Interviewer: How does a nanobody grip a surface that mixes oily side chains with polar and charged ones, when stripping water from the latter carries a cost? That is the problem posed by this site on a polyhydroxyalkanoic acid system protein from Pseudomonadota.

The target sequence: MATIPFDVPHSLGRDEARARIQAGLPKLAEHIPGGGTVSDHWTGTDALTLTIIAMGQSVEAKMDIEDTRIAGTVKVPMMLSMMSGPIADFVKTSAEKMLAKPAA

The starting nanobody: EVQLVESGGGLVQPGGSLRLSCAASGFLSDKYLLSWVRQAPGKGLEWVSYILLEIDLPNYADSVKGRFTISRDNSKNTLYLQMNSLRAEDTASYYCARGPLFGFKSGVWGQGTLVTVSS

Structure prediction before any mutation:
Amino acid sequence: MATIPFDVPHSLGRDEARARIQAGLPKLAEHIPGGGTVSDHWTGTDALTLTIIAMGQSVEAKMDIEDTRIAGTVKVPMMLSMMSGPIADFVKTSAEKMLAKPAA
Amino acid sequence: EVQLVESGGGLVQPGGSLRLSCAASGFLSDKYLLSWVRQAPGKGLEWVSYILLEIDLPNYADSVKGRFTISRDNSKNTLYLQMNSLRAEDTASYYCARGPLFGFKSGVWGQGTLVTVSS
């Protein structure tokens, strides 16, 4: 397992950031390059675990939603270790896009 | 069916530049990852650079940031890697590849082009 930290700053406040992330989760799978599925599990009010599954492999992303940032990690299986950078970038960029789009 | 053919490799002195080309024979879908991957002699595969085609977002390994630039020309269906300030450690076979993010090794790979950086 490779564990890659990431950080997404924002000025939304915790409640708005949480609402935007929750609103964006149903569409996340549509943006996975080459396809996949996403399972989300909230481990606390502001703590989220995503399991992203594609091609028989799974990647775990954990996010703590804070007042001025999202602090997170991506755990990448060793079979995917060459792609750990691109995978972590996908997760970080997806979070950035969700925070940029107001909750419906 | 997509086929990828790399070109532009060769022998170059340290500090020199090369531009690698990756010509695709099929349509490059916006829903896939395009990347450059290299393998130095006796070493494993090392990710060099990629572009997320859907949003045209390039990224680079730390070892090449500031020296290499990935780009594409959609009218010519071609991916490029501009390599500047080359170092001996950049010596490798360079592969162009297209695939899904999570099954990238099972995607479409070119045959590679050799870059040798030597005095």
């Amino acid at each position: 397992m490779a564990t890659i930290p990431f950080d997404v700053p924002h000025s939304l406040g915790r409640d708005e950031a949480r609402a935007r992330i929750q609103a964006g989760l149903p569409k996340l799978a549509e943006h996975i390059p080459g396809g996949g599925t996403v399972s989300d599990h909230w481990t606390g009010t502001d703590a989220l675990t995503l399991t992203i599954i594609a091609m028989g492999q799974s990647v775990e992303a954990k996010m703590d939603i804070e007042d001025t940032r999202i602090a997170g990690t991506v755990k990448v299986p060793m079979m995917l270790s060459m792609m750990s950078g691109p995978i972590a970038d996908f997760v970080k960029t997806s979070a950035e896009k969700m925070l940029a789009k107001p909750a419906a | 069916e997509v086929q990828l053919v790399e070109s532009g490799g060769g022998l170059v002195q340290p500090g020199g530049s090369l531009r690698l080309s990756c010509a695709a024979s099929g349509f490059l879908s916006d829903k896939y990852l395009l990347s450059w991957v290299r393998q130095a002699p006796g070493k494993g595969l090392e990710w060099v650079s990629y572009i997320l085609l859907e949003i045209d977002l390039p990224n680079y390994a730390d070892s090449v940031k500031g020296r290499f630039t990935i780009s594409r020309d959609n009218s010519k269906n071609t991916l490029y890697l501009q390599m500047n300030s080359l170092r001996a450690e950049d010596t490798a076979s360079y592969y162009c590849a297209r695939g899904p993010l999570f099954g990238f090794k099972s995607g479409v790979w070119g045959q590679g082009t050799l870059v040798t950086v030597s005095s």

Designer: Every structure and binding outcome here is computed, and none is measured. Numbering runs sequentially along each chain, with no antibody scheme, and substitutions are always in the binder. Each round is compared with the parent sequence, the best design so far.

Interviewer: The opening round puts threonine in place of Lys31, lysine in place of Tyr50 and leucine in place of Phe102. Does it gain or lose affinity?

Designer: The starting design has no reliable pose, so these residues have no known partners. The prediction is a loss. The variant's placement is also uncertain, leaving no contacts to explain it.

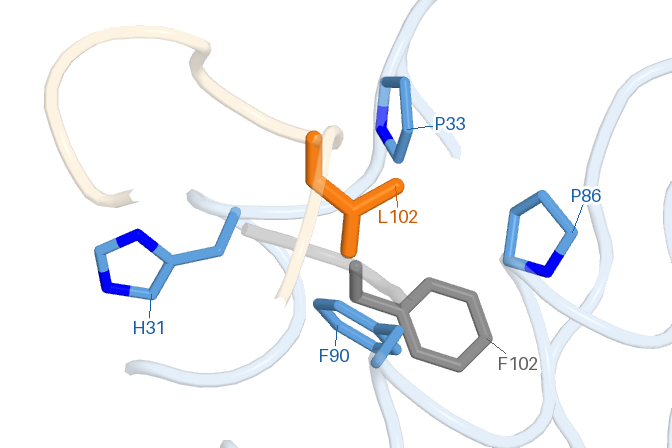
Leucine in place of Phe102 near target His31, Pro33, Pro86 and Phe90, with the old binder overlaid on the new pose, the old side chain gray, the new orange and target residues blue. Here and below, any dashes link polar atoms that lie close in one sampled model; the description keeps to bonds found in a majority of the models.

Interviewer: Take alanine in place of Glu54, glutamine in place of Asn59 and proline in place of Leu101. Is that an improvement?

Designer: No, a predicted regression. Neither version docks convincingly, and the substitutions cannot be judged separately.

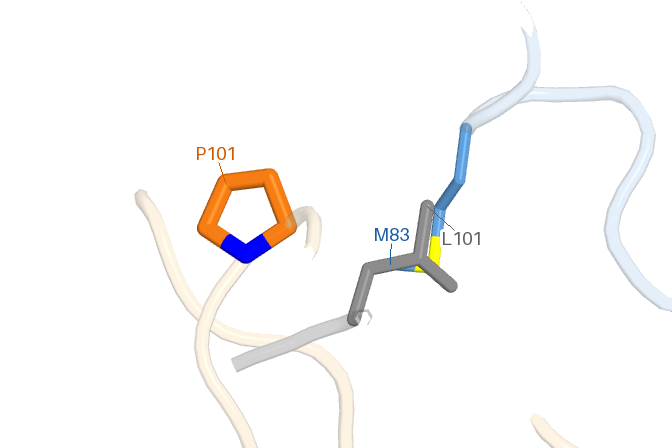
Proline in place of Leu101 near target Met83, with the old binder overlaid on the new pose.

Interviewer: What happens with phenylalanine in place of Tyr50, glycine in place of Leu52 and glutamate in place of Gly103?

Designer: Modelled binding decreases. With the pose still unresolved, I cannot trace that to any contact.

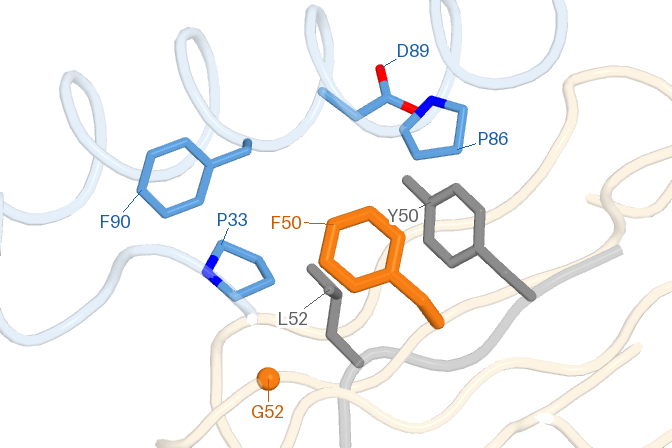
Phenylalanine in place of Tyr50 and glycine in place of Leu52, with target Pro33, Pro86, Asp89 and Phe90.

Interviewer: Is arginine in place of Leu101, on its own, favourable?

Designer: It is predicted to be unfavourable. A positive charge replaces an oily side chain in CDR3, the third binding loop, but no trustworthy pose shows what it meets.

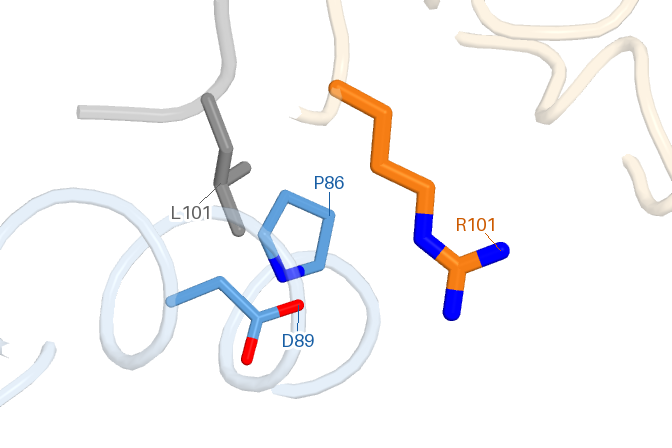
Arginine in place of Leu101 near target Pro86 and Asp89, with the old binder overlaid on the new pose.

Interviewer: Assume phenylalanine in place of Leu101. Is binding predicted to drop?

Designer: Yes, it is, and the orientation remains doubtful. This residue is also hydrophobic, so charge cannot account for every result at this position.

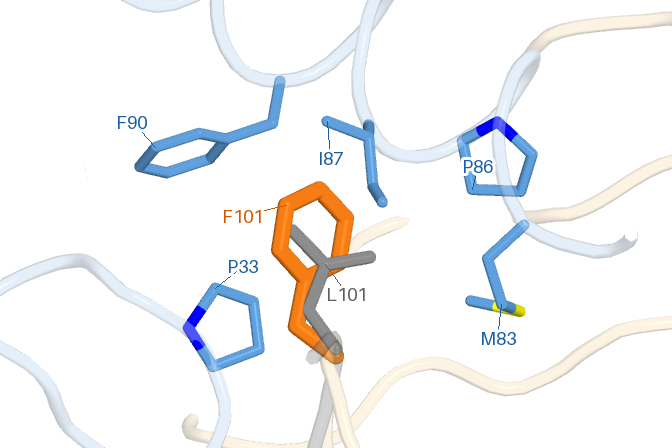
Phenylalanine in place of Leu101, with target Pro33, Met83, Pro86, Ile87 and Phe90.

Interviewer: With asparagine in place of Lys31, arginine in place of Tyr50 and aspartate in place of Glu54, is the binder stronger or weaker?

Designer: Weaker, by prediction. Again there is no dependable interface to explain why. The starting design remains the parent sequence.

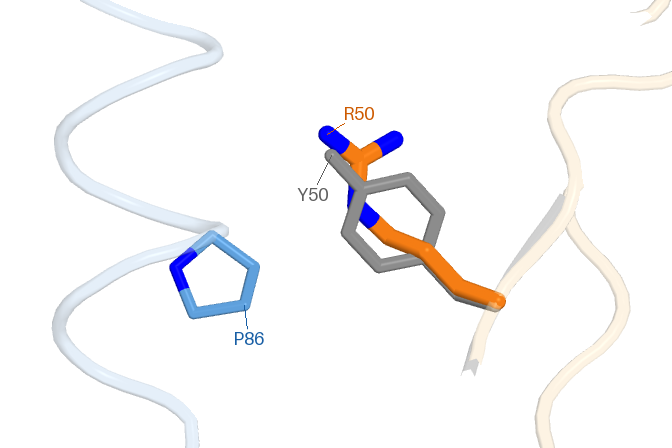
Arginine in place of Tyr50 near target Pro86, with the old binder overlaid on the new pose.

Interviewer: Does methionine in place of Gly99, in CDR3, gain or lose affinity?

Designer: The glycine has no established partner. The variant gains a great deal of predicted affinity and becomes the parent sequence. A credible pose emerges, with Met99 resting against target Met83. The new side chain probably supplies hydrophobic surface, and replacing a flexible glycine may also steady the loop.

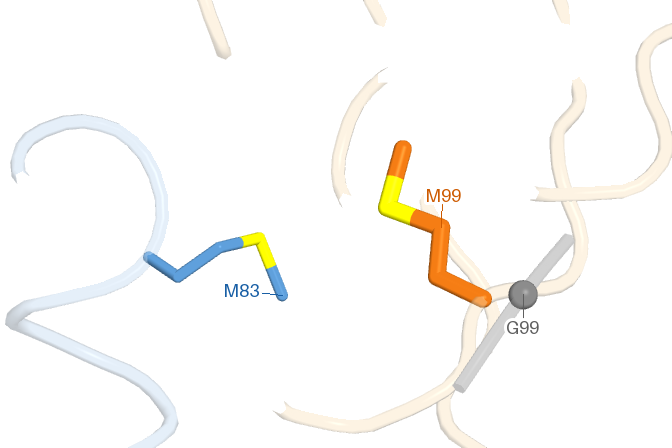
Methionine in place of Gly99, with target Met83.

Interviewer: Next come glutamate in place of Leu53, serine in place of Glu54 and proline in place of Ser106. Do they improve binding?

Designer: In CDR2, Leu53 has no lasting contact, while Glu54 hydrogen-bonds to target His31 and lies against it. In CDR3, Ser106 only grazes target Met55. The prediction is a large regression. The pose becomes unreliable again, and this round alone cannot say which substitution is responsible.

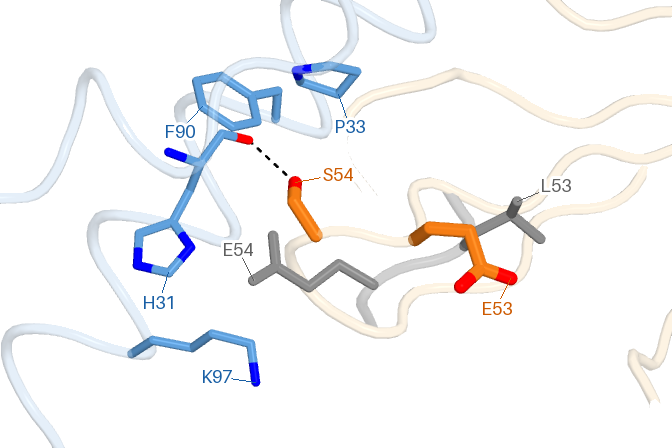
Serine in place of Glu54 and glutamate in place of Leu53, with target His31, Pro33, Phe90 and Lys97.

Interviewer: What happens with glutamate in place of Leu53 and serine in place of Glu54, this time alongside phenylalanine in place of Pro58?

Designer: Glu54 engages target His31, while Leu53 and Pro58 have no consistent partners. Predicted binding increases greatly, and all three are carried forward. Ser54 keeps a hydrogen bond to His31, but Glu53 and Phe58 form no stable contact.

Elsewhere, binder Leu33 now meets target Pro33, and binder Leu52 meets target Pro33 and Phe90. Binder Lys31 loses its hydrogen bonds to the backbone of target Glu30 and Gly34, and binder Tyr32 leaves Gly34. I infer a reseating that favours hydrophobic packing, though no substitution can take sole credit.

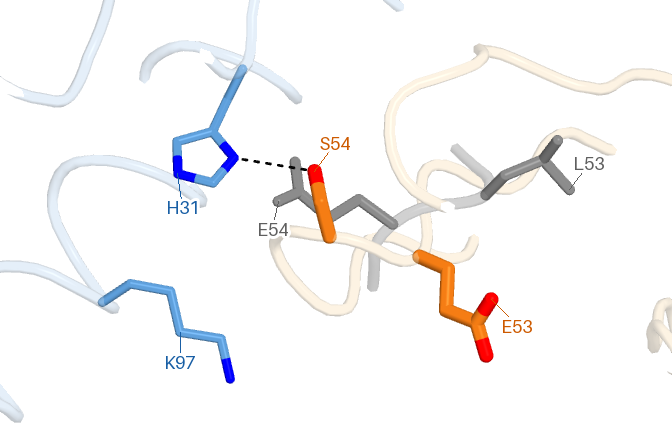
Serine in place of Glu54 and glutamate in place of Leu53, with target His31 and Lys97.

Interviewer: Is proline in place of Ser106 favourable by itself?

Designer: The serine just brushes target Met55. The change is computed to be unfavourable, although Pro106 packs against Met55 and binder Tyr32 returns to target Gly34. Those added contacts do not explain a loss. Proline may constrain the loop awkwardly, which would also fit the earlier combination containing it.

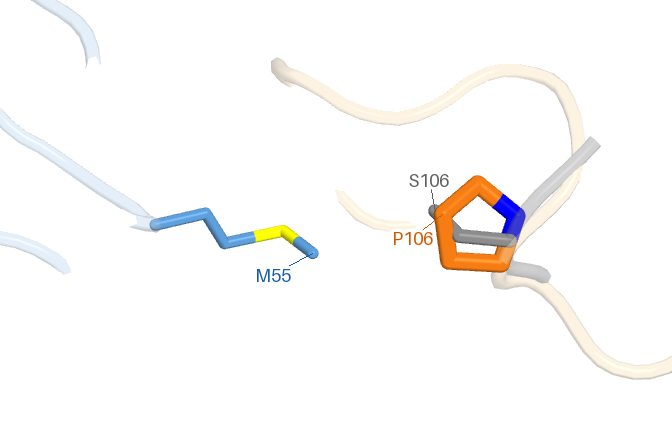
Proline in place of Ser106, with target Met55.

Interviewer: Assume asparagine in place of Asp56. Does binding drop?

Designer: Asp56 forms a salt bridge with target Lys97. Binding is predicted to stay about level, so the parent sequence stands. Asn56 loses the bridge and only skims target Thr93, while binder Ile55 gains contact with Lys97. Either that packing compensates or the charge pair contributes little, as is common when water competes.

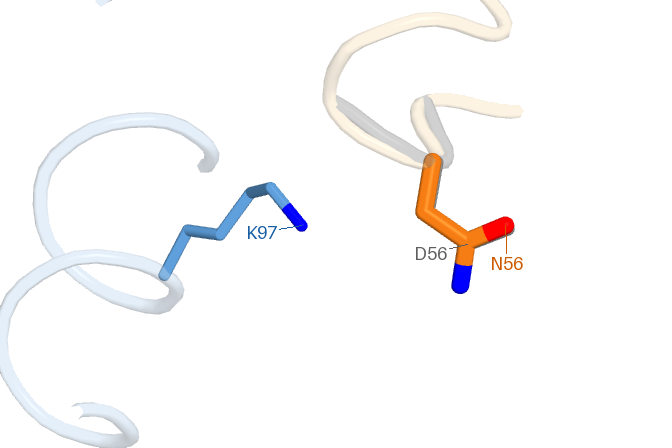
Asparagine in place of Asp56, with target Lys97.

Interviewer: Does tyrosine in place of Leu57 make a stronger binder or a weaker one?

Designer: Leu57 sits against target Asp89 and Thr93. The variant is expected to bind about equivalently and is not kept. Tyr57 retains that packing and adds a hydrogen bond to Asp89. Binder Lys31 and Tyr32 regain their earlier contacts around target Glu30 and Gly34. However, binder Leu33 and Leu52 leave target Pro33, and Ser54 loses its bond to target His31. The changes plausibly cancel.

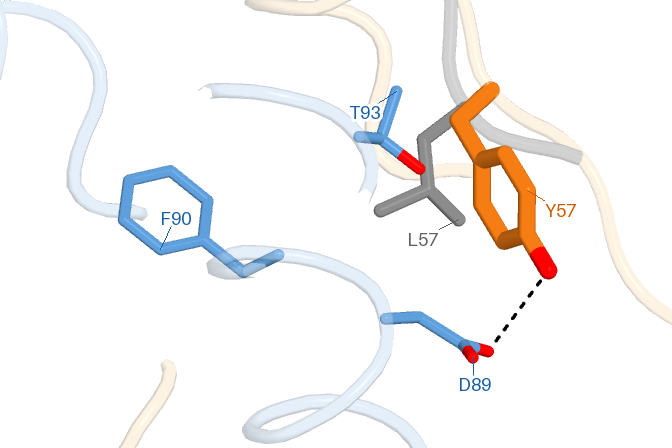
Tyrosine in place of Leu57, with target Asp89, Phe90 and Thr93.

Interviewer: Consider tryptophan in place of Leu52, tryptophan in place of Leu101 and isoleucine in place of Phe104. Is affinity gained or lost?

Designer: Leu52 touches target Pro33 and Phe90. Leu101 nestles among target Ile32, Pro33, Ile87 and Phe90, with a backbone hydrogen bond to Pro33. Phe104 covers target Met82 and Met83.

Predicted affinity falls sharply. Trp52 keeps the same partners. Trp101 adds target Ile52 but loses the backbone bond, and Ile104 retains only Met82. Binder Leu33, Met99 and Phe102 also lose target Pro33, Met83 and Ile52, respectively. The bulky rings may prevent a close fit, but their effect cannot be separated from that of the isoleucine.

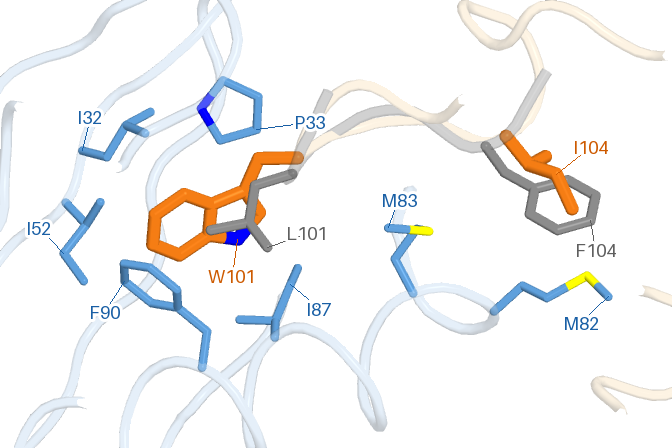
Tryptophan in place of Leu101 and isoleucine in place of Phe104, with target Ile32, Pro33, Ile52, Met82, Met83, Ile87 and Phe90.

Interviewer: Is serine in place of Phe104 an improvement?

Designer: The ring spans target Met82 and Met83, and the prediction is a regression. Ser104 reaches only Met82. A small polar residue presumably cannot replace the broad surface that an aromatic ring offers methionines.

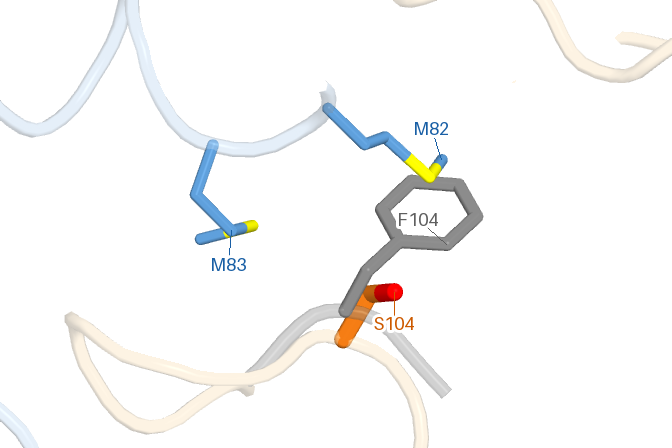
Serine in place of Phe104, with target Met82 and Met83.

Interviewer: What happens with glutamate in place of Asp56?

Designer: The aspartate pairs with target Lys97. Modelled binding essentially stays put, and the parent sequence is unchanged. Glu56 preserves the salt bridge. Taken with the asparagine result, this suggests that neither exact length nor charge matters much here.

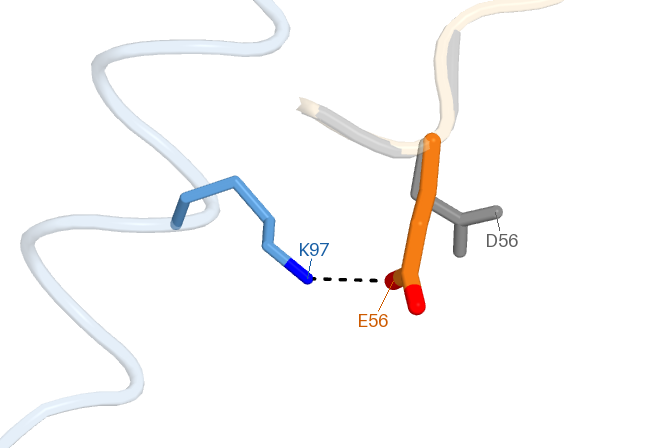
Glutamate in place of Asp56, with target Lys97.

Interviewer: Are glutamate in place of Ser54, proline in place of Phe104 and glycine in place of Lys105 favourable together?

Designer: Ser54 bonds to target His31, Phe104 lies on target Met82 and Met83, and Lys105 has no regular partner. The set is predicted to be strongly unfavourable.

Yet Glu54 both bonds to and packs against His31, Pro104 touches both methionines, and Gly105 stays free. Binder Tyr32, Leu45 and Ser106 even gain packing with target Gly34, Met82 and Met55, respectively. The contacts do not explain the result, though adjacent proline and glycine might disturb CDR3.

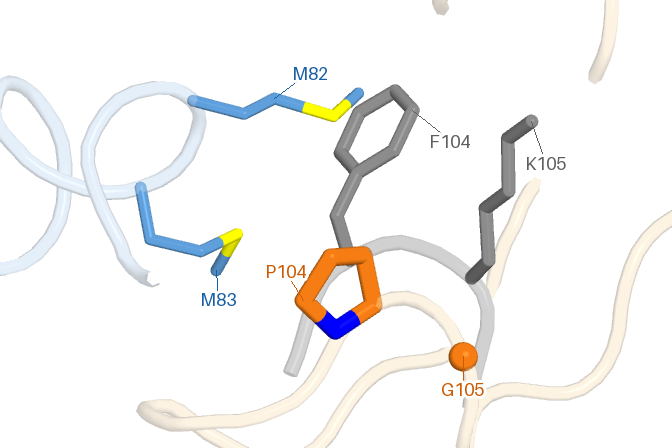
Proline in place of Phe104 and glycine in place of Lys105, with target Met82 and Met83.

Interviewer: Assume asparagine in place of Tyr32, in CDR1. Does binding drop?

Designer: Tyr32 has no persistent target contact in the parent sequence. Binding is predicted to rise, and the substitution is carried forward. Asn32 has no such contact either, but neighbouring Lys31 now leans on target Glu30. The benefit is probably indirect, with the smaller residue letting the loop settle differently.

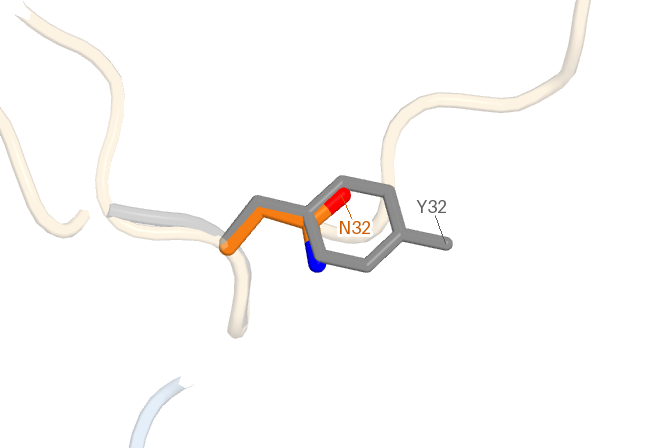
Asparagine in place of Tyr32, with no target residue close enough to be drawn.

Interviewer: With methionine in place of Leu52, aspartate in place of Ser54 and tyrosine in place of Phe102, is the binder stronger or weaker?

Designer: Leu52 contacts target Pro33 and Phe90, and Ser54 bonds to target His31. Phe102 is surrounded by target Ile52, Ile53, Ala54, Gln57, Ser58, Val59, Leu80 and Ile87.

The prediction is a much weaker binder. Met52 adds target Pro86, and Asp54 keeps its bond while packing against His31. Tyr102 hydrogen-bonds to the backbone of target Ile52 but loses Ile53, Gln57 and Ser58, and binder Lys31 leaves target Glu30. A hydroxyl may displace the ring in this largely oily pocket, although that substitution is not isolated.

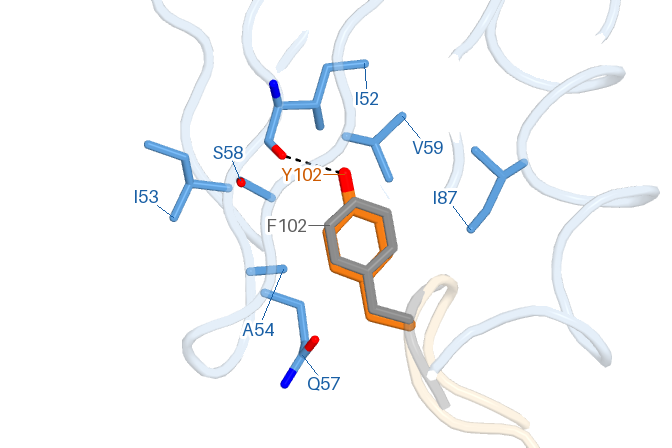
Tyrosine in place of Phe102, with target Ile52, Ile53, Ala54, Gln57, Ser58, Val59 and Ile87.

Interviewer: Which design is best overall?

Designer: The one carrying Asn32, Glu53, Ser54, Phe58 and Met99. Its modelled interface is confident, and its predicted binding is far better than at the start.

Its sequence: EVQLVESGGGLVQPGGSLRLSCAASGFLSDKNLLSWVRQAPGKGLEWVSYILESIDLFNYADSVKGRFTISRDNSKNTLYLQMNSLRAEDTASYYCARMPLFGFKSGVWGQGTLVTVSS

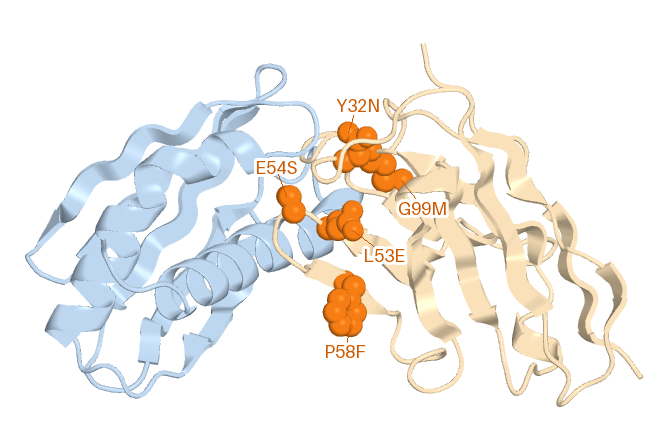
The whole final complex, with the target pale blue, the binder pale orange and side chains that differ from the start as orange spheres.

Interviewer: So what does this target want from a binder?

Designer: The predictions favour a hydrophobic CDR3. Met99 and aromatic Phe104 cover target Met83, with Phe104 also on Met82. Leu101 fits between target Pro33, Ile87 and Phe90, and Phe102 fills the pocket by target Ile52, Val59 and Leu80. Binder Leu33, Leu52, Ile55 and framework Trp47 extend that packing.

Polar groups complete the modelled interface: binder Ser54 bonds to target His31, and binder Tyr50 and Asn59 to target Asp89. Binder position 56 tolerates aspartate, glutamate or asparagine, position 57 accepts leucine or tyrosine, and position 32 does better with asparagine than tyrosine.

The predictions argue against serine at binder position 104 and proline at 106. More tentatively, since these come only in combinations, they disfavour tryptophan at 52 and 101 and tyrosine at 102. They favour preserving the fit of the hydrophobic core over adding contacts around it.